Client: The target is the flagellar FliJ protein from a Gammaproteobacteria bacterium.

Target sequence: MKKKSARLAPVKKLAENKEKSATEEMVVARNSHQGHEHKLGDLVRYRVEYIEQFHSRAKSGMQSSQLQQYKQFISQLDVAIQQQQQIVSDASQVLDKSQNHWREKHSHKKAISRVVNRFKKQENSSEEKKQQADLDEHNTQKHNQKNHSR

Starting minibinder sequence: SSQEQFDLYLMMIRFLMRFIEILPKDPPTREQRDVIMRLARFLLNFVKSAFEQFKDDPEFRKVLSKVYDEAKSLIARILKRFDDDDDDD

Co-folded model of the target and the binder:
């Protein structure tokens, strides 16, 4: 019969593979979330630049129709920014779920590793005690034989 | 002046084109497509409005014609991306 620690090797390997797969999923979700956040930042910065450039150029004169078109453009920018905010929020939820999934796999792998390490420690200690007992028995037999020989 | 009014229109058009260009288009959801297409229609109507206001000035009309071609090219690239993504789905 194989040692208890050896019988758990396939279970430990499976847990390691599941943790690695969960790590890869989490990295993908994190990169996606960061990309969407970067894009949101770009849109917000362009909105700021547009407002600044419009006010700078409008100081030299502006018709009311241009003001209305400017306001309509700002409204359309804000709709697009709201859509990107929702995309970021959705990506944040995906990242949260992937982090929870990873934590589950990590905890499971850790628990299996602790059990395997405990069995290995017990098995090594039992083998050392058996070897020492065999040596002690051998020495006692030699001592008894010597004493009876005479 | 007419030049100052034209420059303001041109600035507004160029910022709208840049904004459309940086919007996320991958992967395109139906809602993302709708927002982008609303902005595209707004852009084209805005360029047409500038054409109407400045149509009697050949120099401004020449610049607006180039801007209109650029806007159409941008929209064509966006529609191509939507079409390619549909094929992949």
């Amino acid at each position: 019969m194989k040692k208890k620690s050896a019988r758990l090797a396939p279970v430990k390997k499976l847990a390691e593979n599941k943790e690695k797969s969960a790590t890869e999923e989490m990295v993908v979700a994190r990169n996606s979330h960061q990309g969407h956040e970067h894009k949101l930042g770009d849109l917000v910065r362009y909105r700021v630049e547009y407002i600044e450039q419009f006010h700078s150029r409008a100081k030299s004169g502006m018709q009311s129709s241009q003001l209305q078109q400017y306001k309509q453009f700002i409204s359309q920018l804000d709709v697009a920014i709201q859509q990107q905010q929702q995309i970021v929020s959705d990506a944040s939820q995906v990242l949260d779920k992937s982090q929870n999934h990873w934590r589950e796999k990590h905890s499971h792998k850790k628990a299996i590793s602790r059990v395997v390490n405990r069995f290995k420690k017990q098995e090594n200690s039992s083998e050392e005690k058996k070897q020492q007992a065999d040596l002690d028995e051998h020495n006692t037999q030699k001592h008894n034989q010597k004493n009876h020989s005479r | 002046s007419s030049q100052e009014q034209f420059d303001l229109y041109l600035m507004m058009i160029r910022f709208l084109m840049r904004f459309i260009e940086i919007l996320p288009k991958d992967p395109p959801t139906r809602e993302q497509r709708d927002v982008i297409m609303r902005l595209a229609r707004f852009l084209l109507n805005f360029v047409k409005s500038a054409f109407e206001q400045f149509k009697d000035d050949p120099e401004f009309r020449k610049v607006l014609s180039k801007v209109y071609d650029e806007a159409k090219s941008l929209i064509a690239r966006i529609l191509k991306r939507f079409d390619d993504d549909d094929d992949d789905d």

Consultant: All structures and binding outcomes here are computed rather than measured.

Client: The first binder mutant combines L8F, M11Q, F42E and Q53R. What do the original residues touch, and what happens?

Consultant: Binder L8 contacts target F54 and Q66, M11 lies against target Y50, Q53, F54 and R57, F42 meets target Q72 and F73, and binder Q53 grazes target Q63. The result is a large predicted loss, with no reliable placement. Making two nonpolar contacts polar may be responsible.

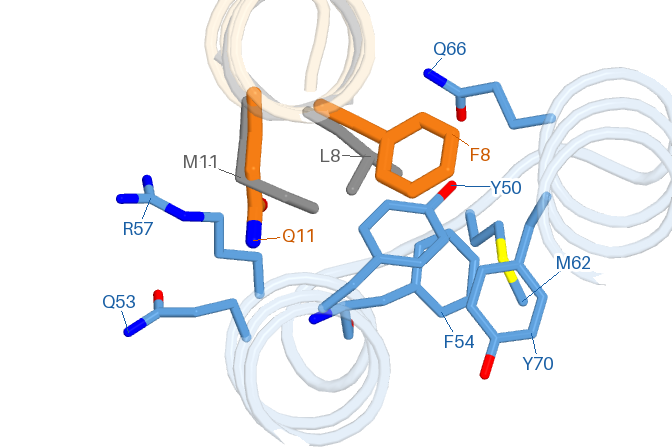
L8F and M11Q overlaid on the starting pose near target Y50, F54 and Q66, with old side chains gray, new ones orange and target residues blue. Each close-up shows one of several predicted models, with close polar atoms joined by dashes; the description keeps to bonds found in a majority of the models.

Client: What about M11E, L23E, R38I and L39Q?

Consultant: Binder M11 covers the target's Y50/F54 patch, L23 touches target L43, L39 meets target Q76, and R38 skims target Q76 and V79. The set is computed to be highly unfavorable. No dependable pose emerges, perhaps because burying two glutamates is costly.

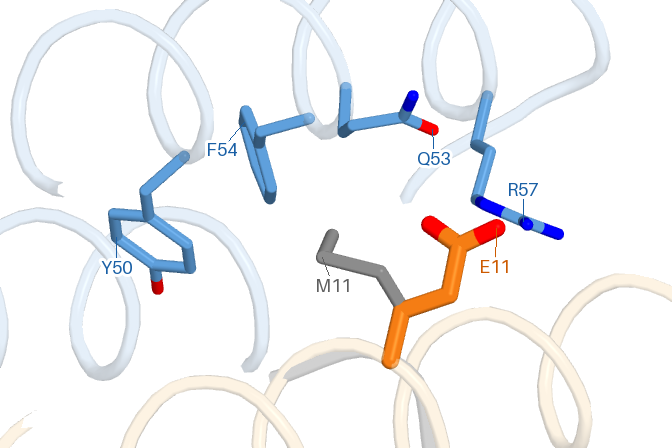
M11E overlaid on the starting pose beside target Y50, Q53, F54 and R57.

Client: And M11L with M12G?

Consultant: Beside M11 on the binder's first helix, M12 contacts target F54, Q69 and Y70. The pair is predicted to be beneficial, so this mutant becomes the parent sequence for further mutations. L11 keeps methionine's partners, while G12 only brushes target Y50 and F73. Leucine plausibly suits the aromatic patch and glycine may relieve crowding, but neither is tested alone.

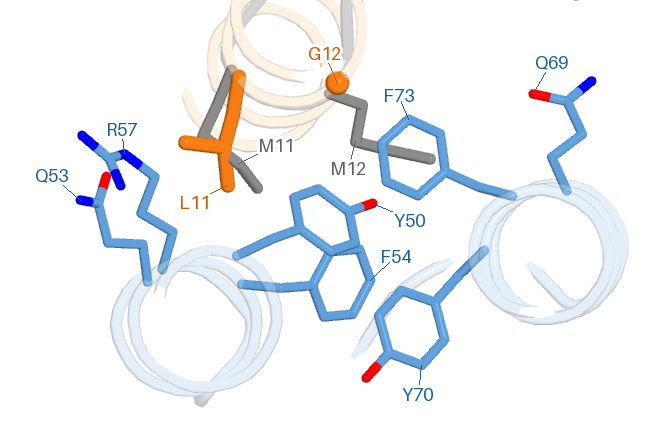
M11L and M12G among target Y50, F54, Y70 and F73.

Client: How do L16E and I22V fare?

Consultant: Binder L16 rests on target F73, and I22 on target D42, L43 and Y46. The modelled interaction gets much weaker, and the binder's position becomes uncertain. A carboxylate against a phenyl ring is a likely problem.

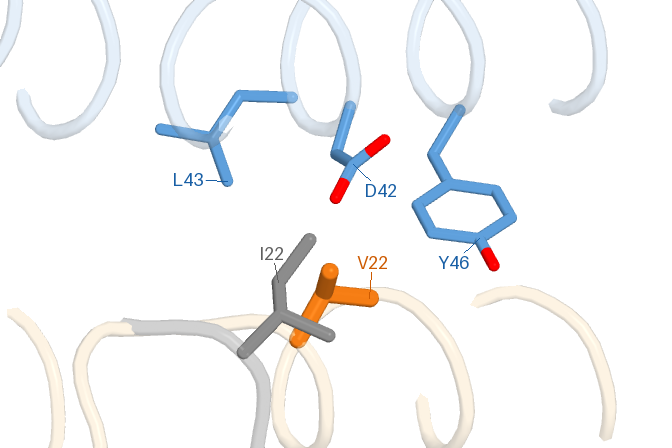
I22V beside target D42, L43 and Y46.

Client: What of L8I, L11H, E31K and Q53R?

Consultant: Binder L8 touches target F54 and R57, L11 covers the aromatic patch, E31 has a backbone hydrogen bond with target Q83, and binder Q53 lacks a steady partner. Together the mutations are predicted to be severely damaging. No trustworthy complex forms; polar histidine may be a poor substitute on that patch.

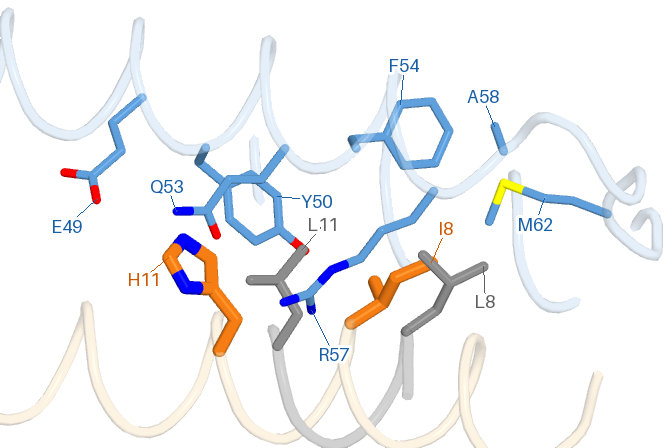
L11H and L8I near target Y50, Q53, F54 and R57.

Client: Suppose the mutations are R14A, L16V, V35A and R38K?

Consultant: Binder R14 has no lasting contact, L16 meets target F73, V35 sits against target V79, A80 and Q83, and R38 touches target V79 and hydrogen-bonds to Q76. The predicted loss is large. V16 still reaches target F73, but A35 and K38 make only faint contact and the binder shifts. The shorter side chains probably leave the interface underfilled.

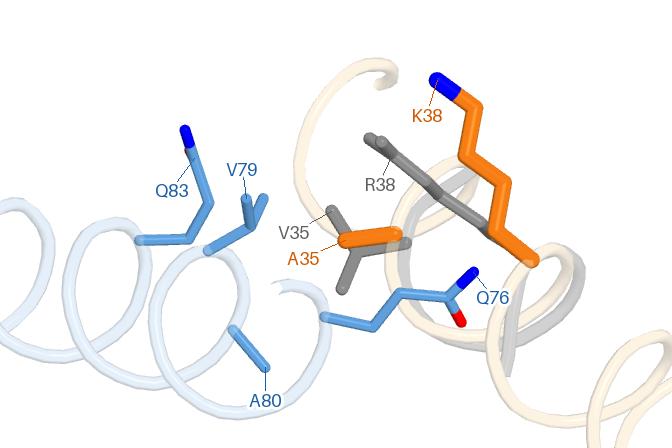
V35A and R38K facing target Q76, V79, A80 and Q83.

Client: What happens with L8R and I22T?

Consultant: Binder L8 leans on target F54 and R57, and I22 on target D42, L43 and Y46. This mutant is predicted to be strongly deleterious. Without a credible pose, repulsion between the new arginine and target R57 is only a guess.

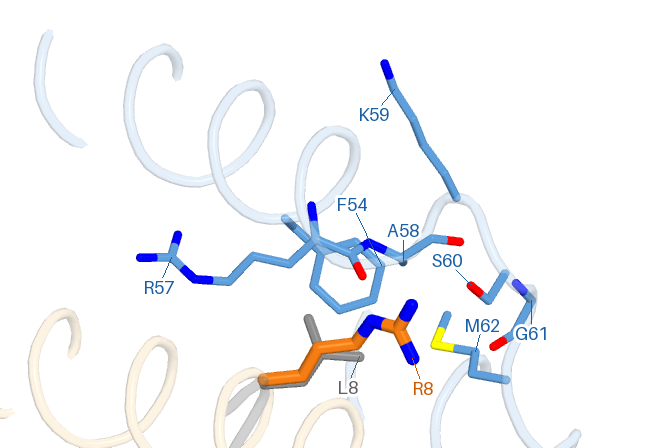
L8R overlaid on the parent pose near target F54, R57 and A58.

Client: And D7E, L11I, F42K and F46H?

Consultant: Binder D7 grazes target R57, L11 occupies the aromatic patch, F42 contacts target Q72, F73 and Q76, and F46 meets target Q69. The combination is computed to be very unfavorable, leaving the docking unresolved. Replacing both phenylalanines may strip useful nonpolar surface from the second helix.

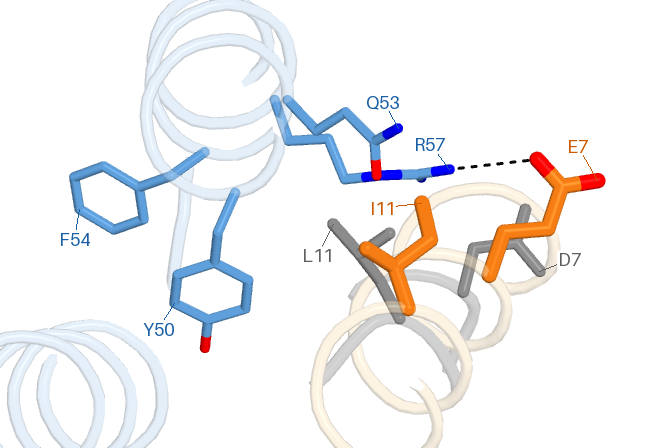
L11I and D7E beside target Y50, Q53, F54 and R57.

Client: How about P24A with Q32M?

Consultant: Binder P24 touches target K39, and Q32 touches target Q83 and I87. This is a predicted gain, and both mutations enter the parent sequence. A24 has no steady partner, while M32 keeps glutamine's contacts and adds target Q84. Methionine may better match nonpolar target I87, although removing proline could also matter.

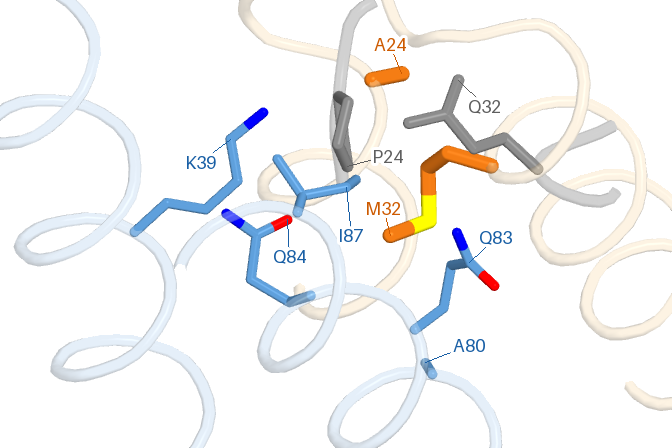
Q32M and P24A with target K39, Q83, Q84 and I87.

Client: What do E4A, Y9H, L23R and F46N do?

Consultant: Binder E4 skims target R57, K59 and S60. Y9 brushes target Q69, which F46 contacts more fully. L23 touches target L43 and A80, with a backbone hydrogen bond to K39. The modelled interaction weakens sharply. H9 reaches target Q66, but R23 retains only target A80, and A4 and N46 make marginal contact. Lost packing at positions 23 and 46 may contribute.

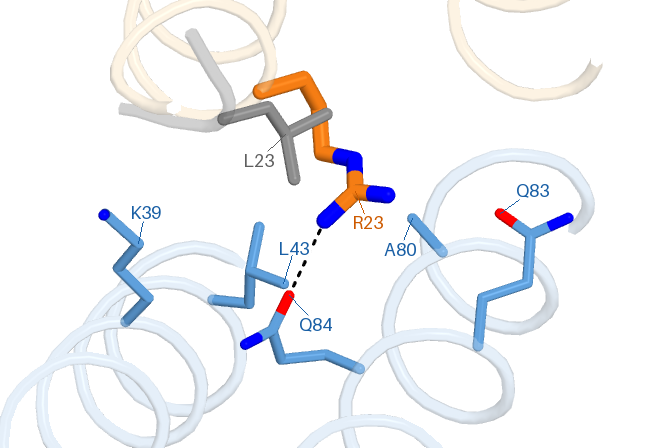
L23R near target K39, L43 and A80.

Client: And E4T with I22K?

Consultant: Binder E4 sits loosely by target R57, K59 and S60, while I22 contacts target D42 and L43. The pair is predicted to be neutral, so the parent sequence stays. T4 remains peripheral. K22 keeps both contacts, adds target Y46 and forms a salt bridge with D42. Binder R18 pairs with target E49, but contacts lost by L8 and R18 may offset this.

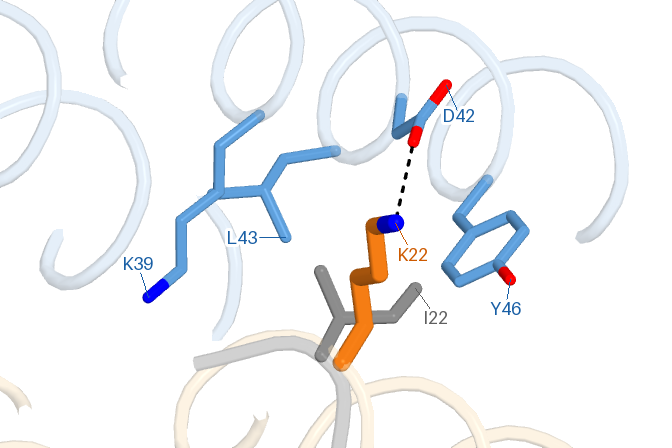
I22K beside target K39, D42, L43 and Y46.

Client: What about D7E and F42Y?

Consultant: Binder D7 just reaches target R57, and F42 lies against target Q72, F73 and Q76. These are predicted to be tolerated, without benefit, and are not kept. E7 stays marginal, and Y42 holds target F73 and Q76, presumably because the ring is preserved.

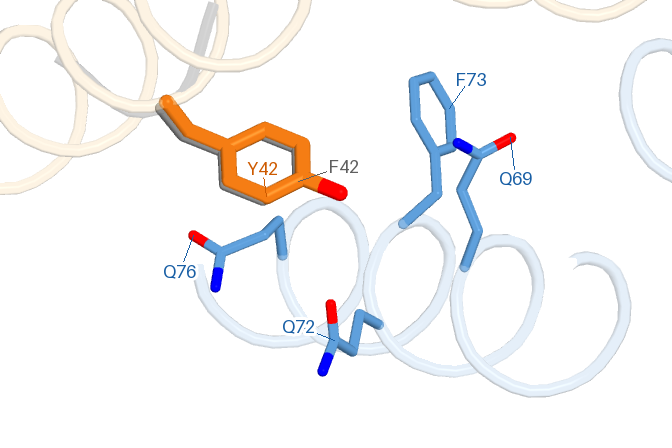
F42Y among target Q69, Q72, F73 and Q76.

Client: And F42Y paired with E4T?

Consultant: Binder F42 starts with the same partners, and E4 lies by the target loop around S60. The modelled interaction is essentially unchanged, as is the parent sequence. Y42 again meets target F73 and Q76 while T4 only skims the loop, suggesting that both roughly replace what was there.

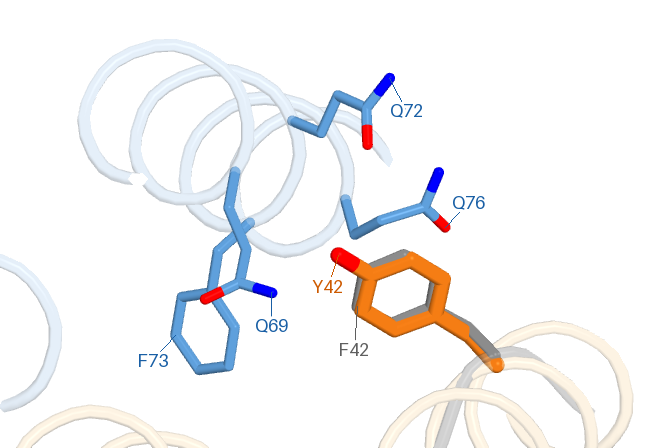
F42Y facing target Q69, Q72, F73 and Q76.

Client: How does a mutant with L11F, I22M, R38M and F42R compare?

Consultant: Binder L11 covers the aromatic patch, I22 meets target D42 and L43, R38 brushes target Q76 and V79, and F42 spans target Q72, F73 and Q76. It is computed to be unfavorable. F11 and M22 keep the old partners and M38 contacts target Q76, but R42 retains only Q76. Losing ring contact with target F73 is one plausible cause.

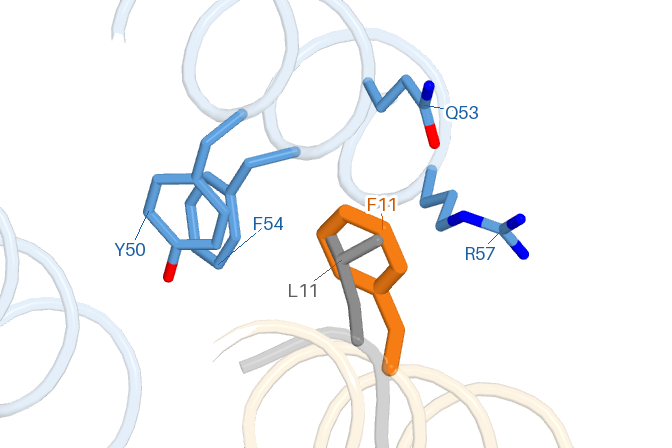
L11F against target Y50, Q53, F54 and R57.

Client: What follows from F15W and F46M?

Consultant: Binder F15 nestles among target Y46, E49, Y50 and Q53, and binder F46 touches target Q69. There is a predicted loss. W15 trades target Q53 for F73, and M46 scarcely reaches target Q69. The larger indole may fit less well, or the ring at 46 may be missed.

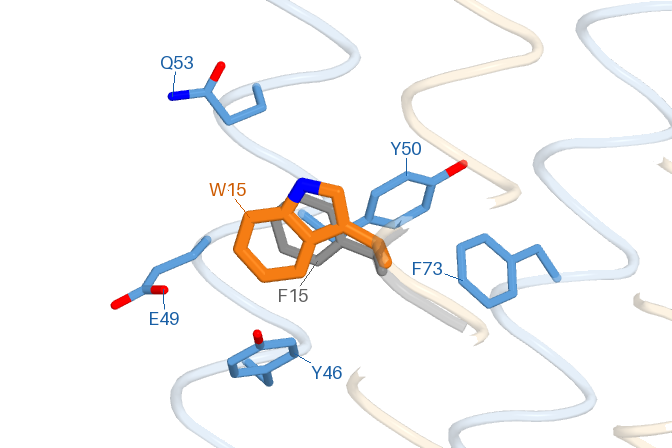
F15W among target Y46, E49, Y50, Q53 and F73.

Client: And E31K with R38K?

Consultant: Binder E31 lightly touches target Q83, as R38 does target Q76 and V79. The mutant is predicted to be neutral and is not carried forward. K31 settles against target Q83, while K38 has no consistent contact. Both positions seem peripheral in this parent sequence.

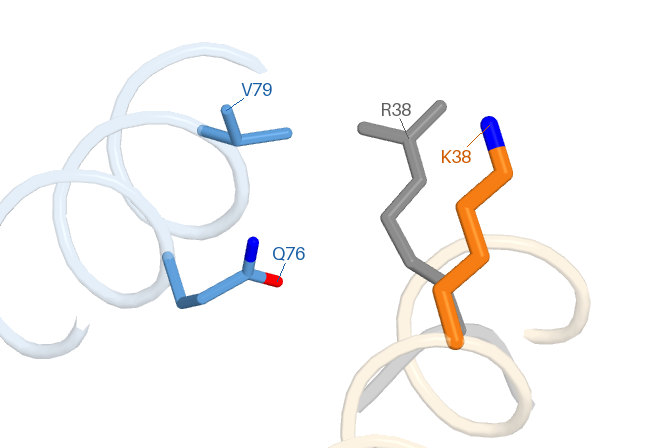
R38K near target Q76 and V79.

Client: What about I22K, L23A, K25S and F42Y?

Consultant: Binder I22 contacts target D42 and L43, L23 meets target K39, L43 and A80, loop residue K25 has no steady partner, and F42 spans target Q72, F73 and Q76. The set is predicted to be advantageous and becomes the parent sequence. K22 forms a salt bridge with target D42, as R18 does with target E49. A23 and S25 make backbone hydrogen bonds with target K39, and Y42 keeps phenylalanine's partners. Since I22K and F42Y appear in neutral mutants, the smaller residues at 23 and 25 may help this region settle, though no mutation is isolated.

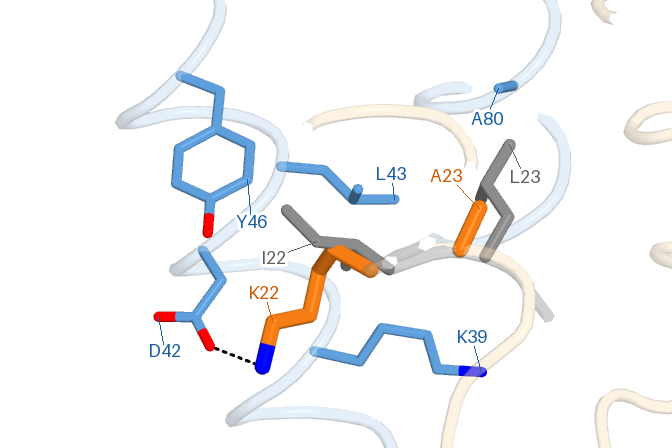
I22K and L23A with target K39, D42, L43, Y46 and A80.

Client: How do G12I and K22I fare?

Consultant: Binder G12 sits just within reach of target Y50 and F73, while K22 lies along target L43 and Y46 and pairs with D42. The modelled interaction gets far weaker. I12 now presses against target Y50 and F73, but both salt bridges disappear and binder L8 loses target R57 and A58. Earlier parent sequences accommodate I22, so bulk at 12 may be wedging the helices apart.

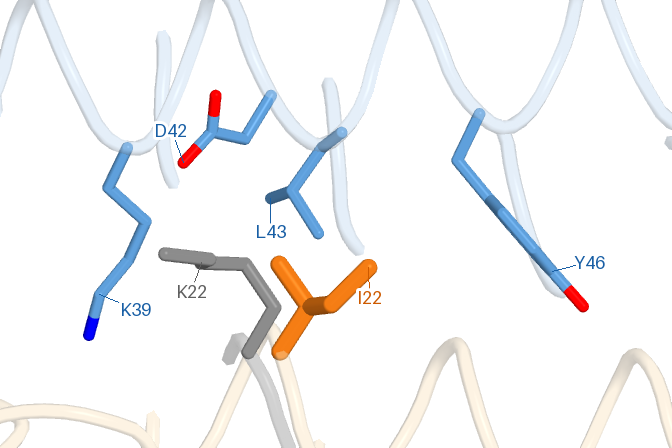
K22I beside target K39, D42, L43 and Y46.

Client: And D7L with R18Q?

Consultant: Binder D7 grazes target R57, and R18 rests on target Y46 while pairing with E49. The mutations are predicted to be highly deleterious. Q18 keeps target Y46 but loses the salt bridge, L7 finds no steady partner, and binder L11 loses target R57. Removing charges that complement the target probably contributes, though their shares cannot be separated.

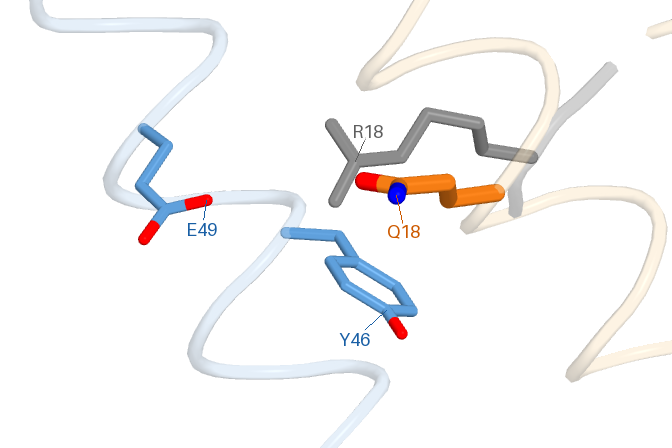
R18Q beside target Y46 and E49.

Client: Which design is best overall?

Consultant: The one carrying M11L, M12G, I22K, L23A, P24A, K25S, Q32M and F42Y. It shows a large predicted gain over the start, with a confidently modelled interface.

Its sequence: SSQEQFDLYLLGIRFLMRFIEKAASDPPTREMRDVIMRLARYLLNFVKSAFEQFKDDPEFRKVLSKVYDEAKSLIARILKRFDDDDDDD

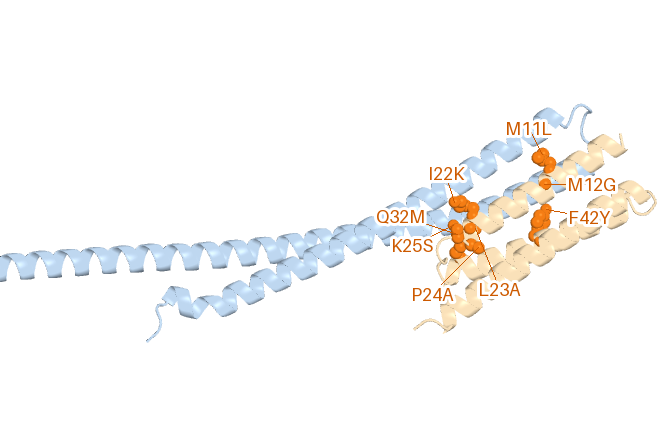
The whole final complex, with the target pale blue, the binder pale orange and side chains that differ from the start as orange spheres.

Client: What does this target want from a binder?

Consultant: The predictions favor a nonpolar stripe along the binder's first helix: leucines at 8 and 11 against target F54, F15 against target Y50, and L16 against target F73. Binder F19, never mutated, reaches target L43, Y46, L77, A80 and I81. Glycine appears to suit position 12.

Beside that stripe, they favor long, positive side chains at 18 and 22, opposite target E49 and D42, and small residues at 23 and 25, with backbone hydrogen bonds to target K39. On the second helix, they favor methionine at 32 near target I87, valine at 35 against target V79 and A80, phenylalanine or tyrosine at 42 against target F73, and phenylalanine at 46.

Because the mutations come in groups, these preferences are inferences. With that caution, the predictions argue against polar or charged residues at binder positions 8, 11 and 16, charge at 23 or 42, extra bulk at 12 or 15, shrinking 35, and giving up the salt bridge at 18.